Changing a nanobody against an SRPBCC domain-containing protein

The target was an SRPBCC domain-containing protein from a Bacteroidota bacterium: MASNFTYKRSIAINAPLIKVWRILTDPASIKKIYFDMDWKTDWKKGSPIIFSGDYDHQYFEDKGNILDIEKEKFILFNYYNPDSGKKDIPENYTVMRFELEANKNETIFTVFQYGFANEQAFETVTTKWNFVLLTAKEMAEKLI

The starting nanobody, numbered sequentially along its chain, was: EVQLVESGGGLVQAGGSLRLSCVASGIDVSKAVLAWYRQPPGNERDWVATIYGSRTAYADSVKGRFTVSRDNAKNTLYLQMNSLEPEDTATYYCWDFRTEIWGQGTLVTVSS

In silico complex, binder last:
């Protein structure tokens, strides 16, 4: 069962909390971090979030909800791909949490993910977040 | 339907080189987020490299020795592996981020 798989990765970013938060919530920054995908949401607890883009000339639209959020501290949200063949019920959503913590002049950005359908889905999560984490760090530190 | 087919694996002496290929169909490699993974015998799959547009990223263990690239005309992803070490022995897979489809894998064995 996927219930035993929880991903956790932290990275130190040489930038203040407010800048890292802005990078993680700004549409233009999100597009660069998340492989040219658009994230549409008002960033309020209980609100929907839509993840969309074009892949091989086909528009896709994945969905989720902001489960909980506190400015400059964390975002808890879930994710569901309508093209997955699974029913649109909470058990078929994966859950993500972004956390920010100040440590002296740095921000510690931590990503959690759980609710994986199977071990194969968990095995690939490192690739998805490794690139995201590095890109967010580079943008917040003004390296790209 | 998306398909990924790896080839180019084989037996090579330590210090040698190999080039792996991953031929894609059903997706456009020029716009895809594609990765190489490897699974050493008896171990879990490990990330090796990712390519997206002009951007590439590598696992620390292969950085400087492996190069990921693509040929858009052939819709093919490559992994150039140089200075091979016995710990590089694994089945190598290509993987597509959006569809989460894996290839069947190609075995690389590095002998001392």

None of these binders was made or assayed, so every structure and outcome is a prediction.

The first design combined Val33→Pro + Phe97→Met + Glu100→Asp. In the starting binder, Val33 of CDR1 lay against the target's Phe35, Phe97 of CDR3 touched the target's Phe35 and Lys128, and Glu100 had no lasting partner. The modelled interface deteriorated sharply, and the starting sequence remained the parent, the best design so far. The altered binder could not be placed reliably on the target. Proline may have distorted CDR1, or the ring at position 97 may have been missed, but the three changes could not be separated.

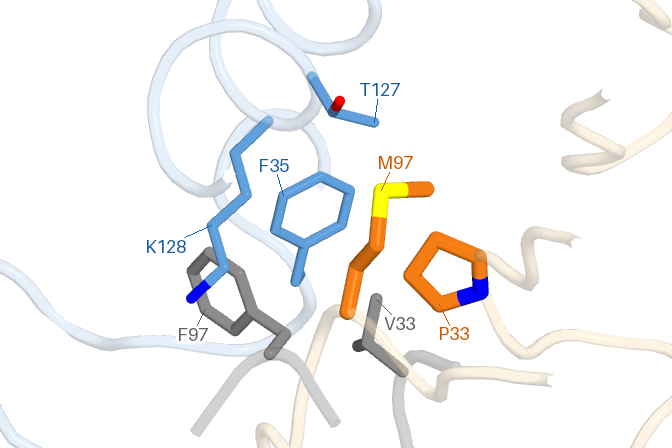
Phe97→Met and Val33→Pro, with old side chains in gray, new ones in orange, and the target's Phe35, Thr127 and Lys128 in blue. Each close-up shows one of several predicted models, with close polar atoms joined by dashes; the text counts only contacts that most of the models share.

Arg55→Lys + Arg98→Lys came next. The binder's Arg55, in CDR2, rested on the target's Phe131 and hydrogen-bonded to its Thr135. Arg98, in CDR3, lay against the target's Tyr55 and Phe60 and formed a salt bridge with its Asp62. This design was far inferior to the parent by the score, and no dependable binding arrangement emerged. Lysine preserves the charge, so arginine's reach or flat guanidinium group probably mattered at one or both sites.

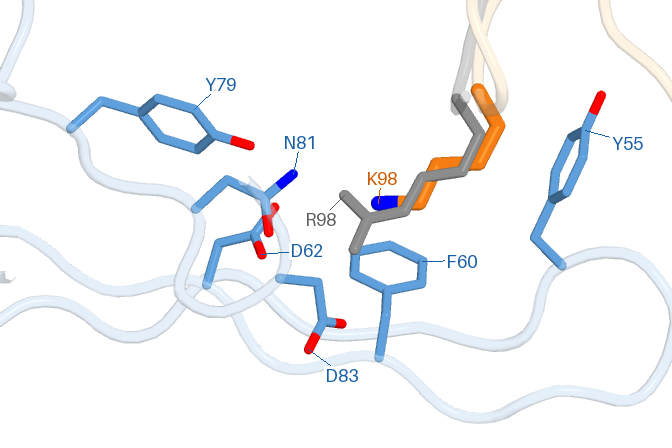
Arg98→Lys among target residues including Tyr55, Phe60 and Asp62.

Arg98→Tyr alone put an aromatic ring where arginine had met the target's Tyr55, Phe60 and Asp62. The change was predicted to be harmful and was dropped. The binder's position was too uncertain to assign new contacts. Tyrosine cannot form the salt bridge, and presumably offered too little packing in exchange.

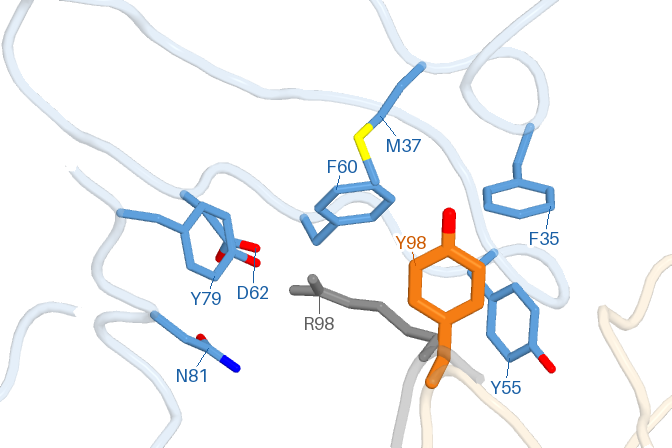
Arg98→Tyr with nearby target residues, including Tyr55, Phe60 and Asp62.

In Ala57→Val + Arg98→Trp, the same arginine was replaced together with a CDR2 alanine that touched the target's Phe131. The modelled interface improved greatly, and this design became the parent. Val57 reached the target's Leu134 as well as Phe131, while Trp98 settled against its Met37, Tyr55 and Phe60. Elsewhere, binder Ala35 met target Thr127, binder Tyr37 hydrogen-bonded to target Thr126, and binder Arg45 formed a salt bridge with target Glu123. Packing was lost between binder Trp47 and target Thr127, and between binder Asp96 and target Tyr55. Burying more nonpolar surface plausibly outweighed the lost salt bridge to the target's Asp62, though neither change could be credited alone.

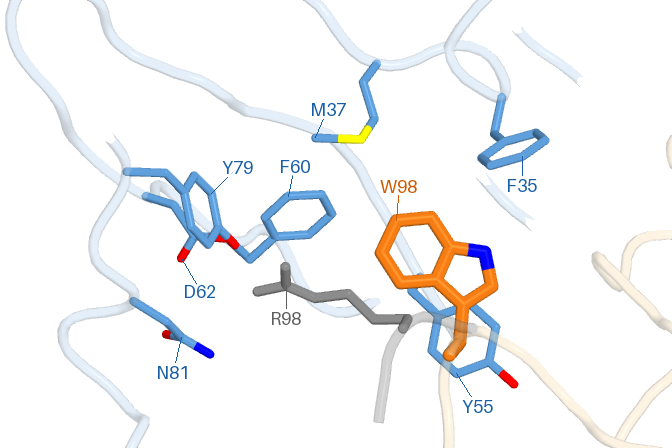
Arg98→Trp among target residues including Met37, Tyr55, Phe60 and Asp62.

The next design carried Val33→Leu + Leu34→Met + Glu100→Lys. Of the old residues, only Val33 had a regular partner, the target's Phe35. The combination was superior by the score, and all three changes were carried forward. Leu33 spanned the target's Phe35 and Thr127, while Met34 and Lys100 made no persistent contact. Binder Tyr37 stopped packing against target Thr124, and binder Phe97 left target Phe35. Leucine's longer reach was the most visible explanation, but indirect effects of the other changes remained possible.

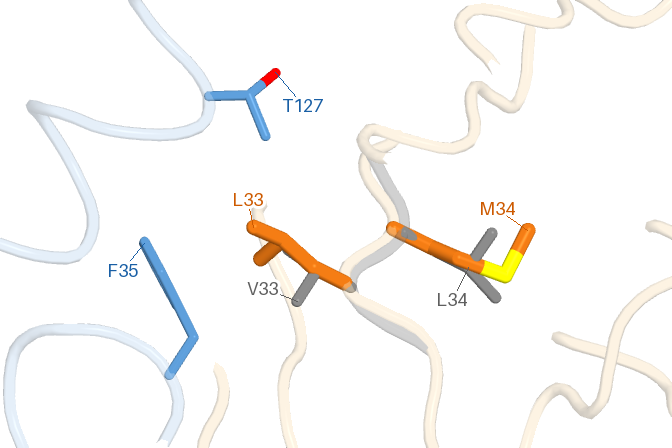
Val33→Leu and Leu34→Met with the target's Phe35 and Thr127.

Thr99→Asn altered a CDR3 residue that had no consistent contact with the target. It was predicted to be helpful and joined the parent. Asn99 hydrogen-bonded to the target's Tyr55, probably because its amide extends farther than threonine's hydroxyl. Its neighbours adjusted too: binder Trp95 gained packing with target Gln120 and a hydrogen bond to target Thr127, which binder Phe97 now also touched. The salt bridge from binder Arg45 disappeared, as did the contact of binder Trp98 with target Phe60, suggesting that neither was essential.

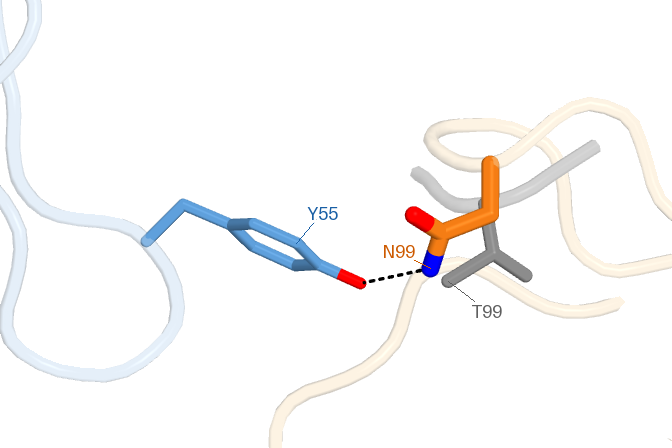
Thr99→Asn beside the target's Tyr55.

Tyr52→Val + Trp95→His exchanged two aromatic residues. Tyr52, in CDR2, lay against the target's Phe35, Asp36 and Phe131, hydrogen-bonding to the Phe35 backbone and to Asp36. Trp95, in CDR3, covered the target's Gln120, Thr124 and Thr127 and hydrogen-bonded to the last. By the score, the pair was inferior to the parent. Val52 still touched the target's Phe35 and Phe131 but made no hydrogen bonds, and His95 reached only its Thr124. Binder Phe97 picked up that threonine too, but binder Tyr37 lost its bond to the Thr124 backbone, Trp98 lost a contact with target Phe35, and Asn99 let go of target Tyr55. Either smaller side chain could have loosened the fit.

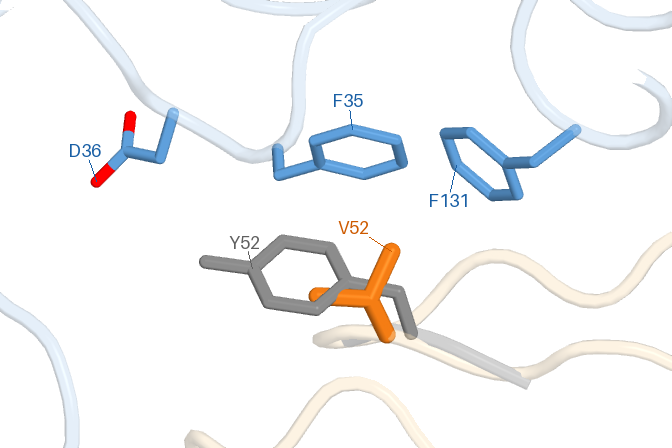
Tyr52→Val with the target's Phe35, Asp36 and Phe131.

On the same parent, Phe97→Ile replaced the ring that rested on Thr127 and Lys128 in a target helix. The modelled interface deteriorated severely. Ile97 kept only the Thr127 contact, the binder's Leu33 and Ala35 both came away from that threonine, and binder Tyr37 lost its hydrogen bond to the target's Thr124 backbone. The spread of these losses suggested that the flat ring helped seat the helix against the binder in a way a branched aliphatic side chain could not.

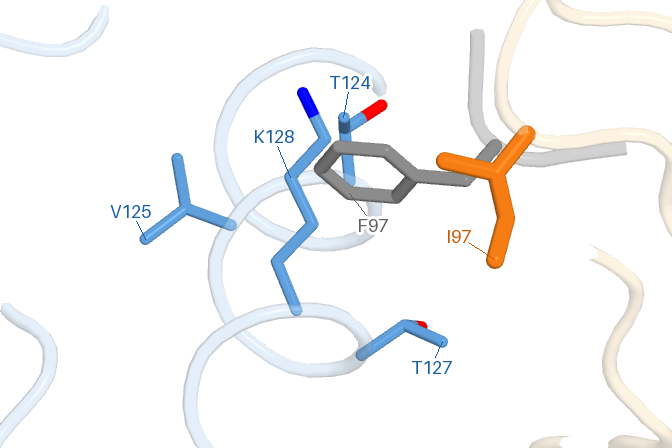
Phe97→Ile beside the target's Thr124, Val125, Thr127 and Lys128.

Val57→Ala + Trp98→Lys + Asn99→Thr followed. In the parent, Val57 touched the target's Phe131 and Leu134, Trp98 touched its Phe35 and Tyr55, and Asn99 hydrogen-bonded to that tyrosine. Together the changes were predicted to be very harmful, and none was kept. The model gave no trustworthy placement from which to read contacts. Stripping nonpolar surface from two loops while removing the amide was a likely cause, with each change's share unknown.

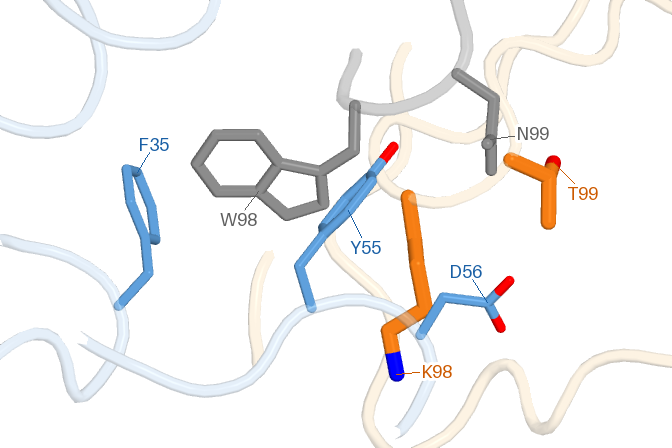
Trp98→Lys and Asn99→Thr with the target's Phe35, Tyr55 and Asp56.

Another design paired Tyr52→Asn + Phe97→Leu. The tyrosine had engaged the target's Phe35, Asp36 and Phe131, and the phenylalanine its Thr127 and Lys128. The result was inferior by the score, so the parent stood. Asn52 stayed against the target's Phe35 and Phe131 without reproducing tyrosine's hydrogen bonds, and Leu97 only grazed its Thr124, Thr127 and Lys128. Binder Leu33 also lost target Thr127, and binder Trp98 lost target Phe35. Asparagine was probably too short to put its polar group where the hydroxyl had been, although the loose leucine may have mattered as much.

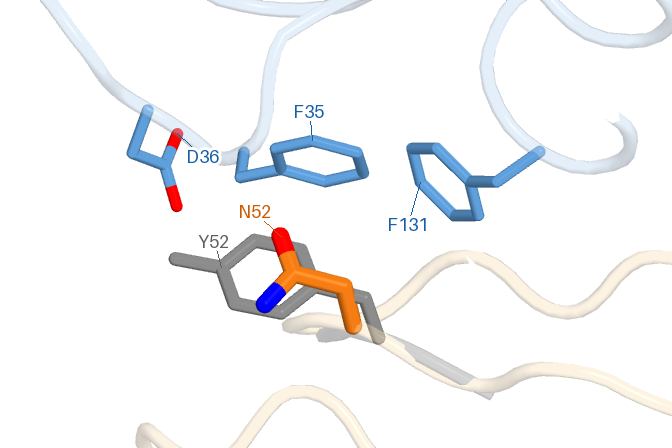
Tyr52→Asn with the target's Phe35, Asp36 and Phe131.

Ile27→Arg + Ala32→Leu changed two CDR1 residues that each just brushed the target's Tyr55. The pair was predicted to be harmless but brought no clear gain, and was not adopted. Arg27 lay against the target's Asp56 and formed a salt bridge with it, while Leu32 found no regular partner. Hydrogen bonds from binder Trp95 to target Thr127 and from binder Asn99 to target Tyr55 disappeared, so gains and losses may have cancelled.

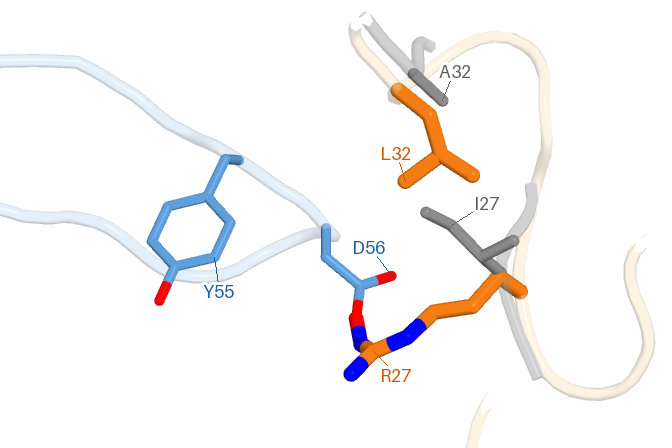
Ile27→Arg and Ala32→Leu near the target's Tyr55 and Asp56.

In Leu33→Met + Phe97→Leu, both old residues touched the target's Thr127, with Leu33 also on its Phe35 and Phe97 on its Lys128. This design fell far below the parent by the score. Met33 kept leucine's partners and added target Phe131, while Leu97 lay on target Thr124 and Thr127. However, binder Ala35 lost target Thr127, Tyr37 lost its bond to the target's Thr124 backbone, and Trp98 lost target Phe35. Removal of the ring at position 97 was again a plausible cause, though methionine could have contributed despite its added contact.

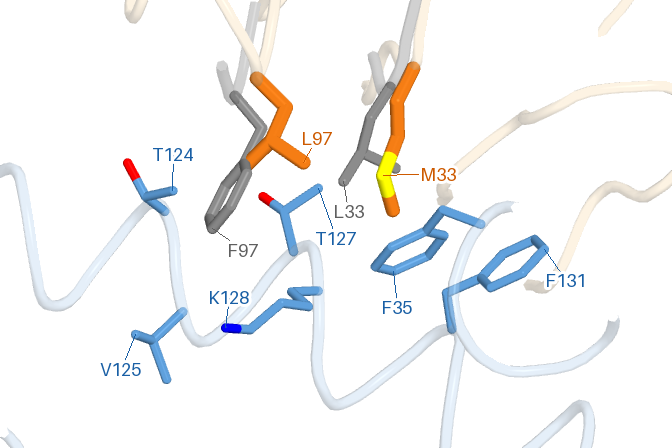
Leu33→Met and Phe97→Leu among target residues including Phe35, Thr124, Thr127, Lys128 and Phe131.

Ile27→Arg was then made alone, replacing the isoleucine that skimmed the target's Tyr55. The modelled interface neither improved nor deteriorated appreciably, and the parent kept Ile27. The salt bridge to the target's Asp56 formed again, this time with no losses elsewhere. A charge pair at the rim of an interface often does little more than repay the cost of displacing water, which may explain both designs containing Arg27.

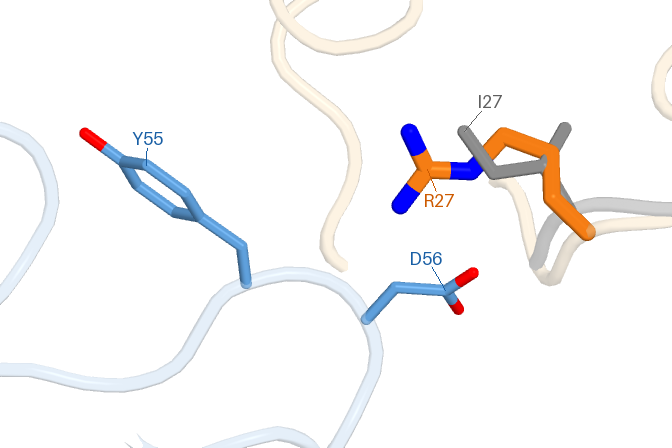
Ile27→Arg near the target's Tyr55 and Asp56.

Tyr52→Ile changed only the CDR2 residue that packed against the target's Phe35, Asp36 and Phe131 and hydrogen-bonded to the first two. It was predicted to be harmful and was not retained. Ile52 preserved contact with the phenylalanines but lost Asp36 and the hydrogen bonds, and binder Asn99 no longer bonded to target Tyr55. Valine and asparagine had kept the same partners at this position, so tyrosine's advantage probably lay in holding a hydroxyl at the end of a long, rigid ring.

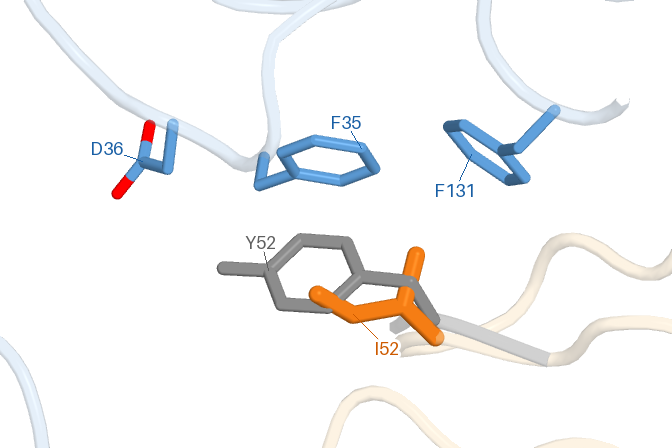
Tyr52→Ile with the target's Phe35, Asp36 and Phe131.

Thr50→Asp replaced a CDR2 residue that sat against the target's Thr127 and Phe131 and hydrogen-bonded to the Thr127 backbone. The modelled interface deteriorated greatly. Asp50 touched the same residues without the hydrogen bond. Binder Tyr37 lost its bond to the target's Thr124 backbone, and binder Trp95 lost its packing with target Gln120 and its bond to target Thr127. Charged aspartate cannot donate a hydrogen to a backbone carbonyl, and burying it beside a phenylalanine was probably costly as well.

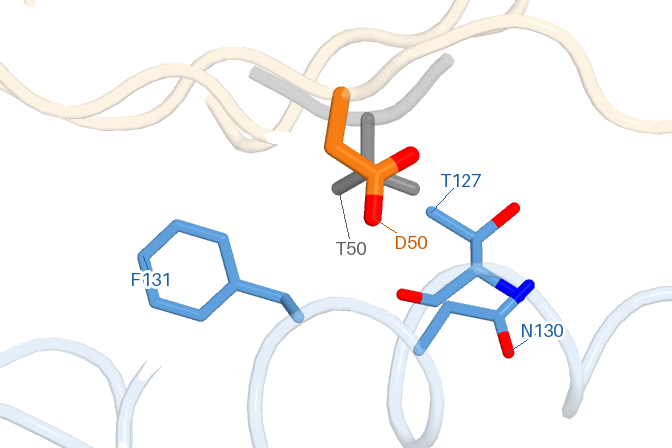
Thr50→Asp beside the target's Thr127, Asn130 and Phe131.

The best design overall was the parent established by Thr99→Asn. It carried Val33→Leu + Leu34→Met + Ala57→Val + Arg98→Trp + Thr99→Asn + Glu100→Lys, was far superior to the start by the score, and had a confidently predicted interface.

Its sequence was: EVQLVESGGGLVQAGGSLRLSCVASGIDVSKALMAWYRQPPGNERDWVATIYGSRTVYADSVKGRFTVSRDNAKNTLYLQMNSLEPEDTATYYCWDFWNKIWGQGTLVTVSS

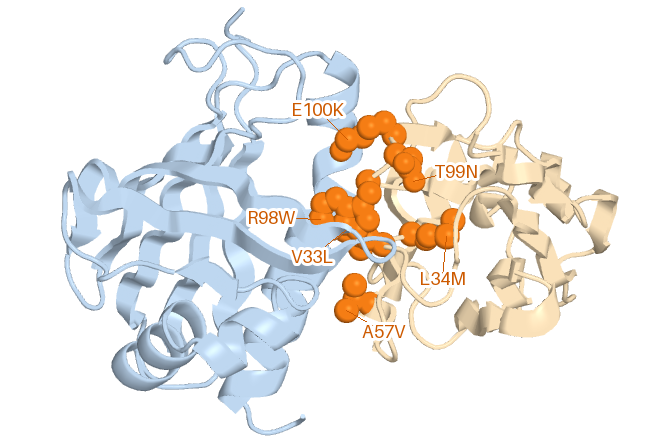
The whole final complex, with the target in pale blue, the binder in pale orange, and side chains that differ from the start as orange spheres.

Against this target, the predictions favored a binder that covered the helical face from Gln120 to Glu138 while also holding the target's Phe35, Asp36 and Tyr55. Around the target's Thr127, they favored an aromatic Phe97 and an uncharged hydrogen-bond donor, Thr50, both supported by single changes. The binder's Leu33, Ala35, Tyr37 and Trp95 completed that cluster, with framework Trp47 and Trp102 alongside. Tyr52 supplied the ring and hydroxyl for the target's Phe35 and Asp36, and Asn99 the amide for its Tyr55. Support for a nonpolar Val57, a broad Trp98 and a long, charged Arg55, which reached the target's Thr135 and Glu138, came only from combined changes, as it did for Leu33 and Trp95.

The predictions disfavored aliphatic replacements for the binder's Phe97, shorter side chains at position 52 and a negative charge at position 50. Tyrosine at position 98 also fared poorly, as did the combinations that put lysine there. An added salt bridge from position 27 made little difference, and the preferred designs were those with close nonpolar packing and well-placed neutral hydrogen bonds.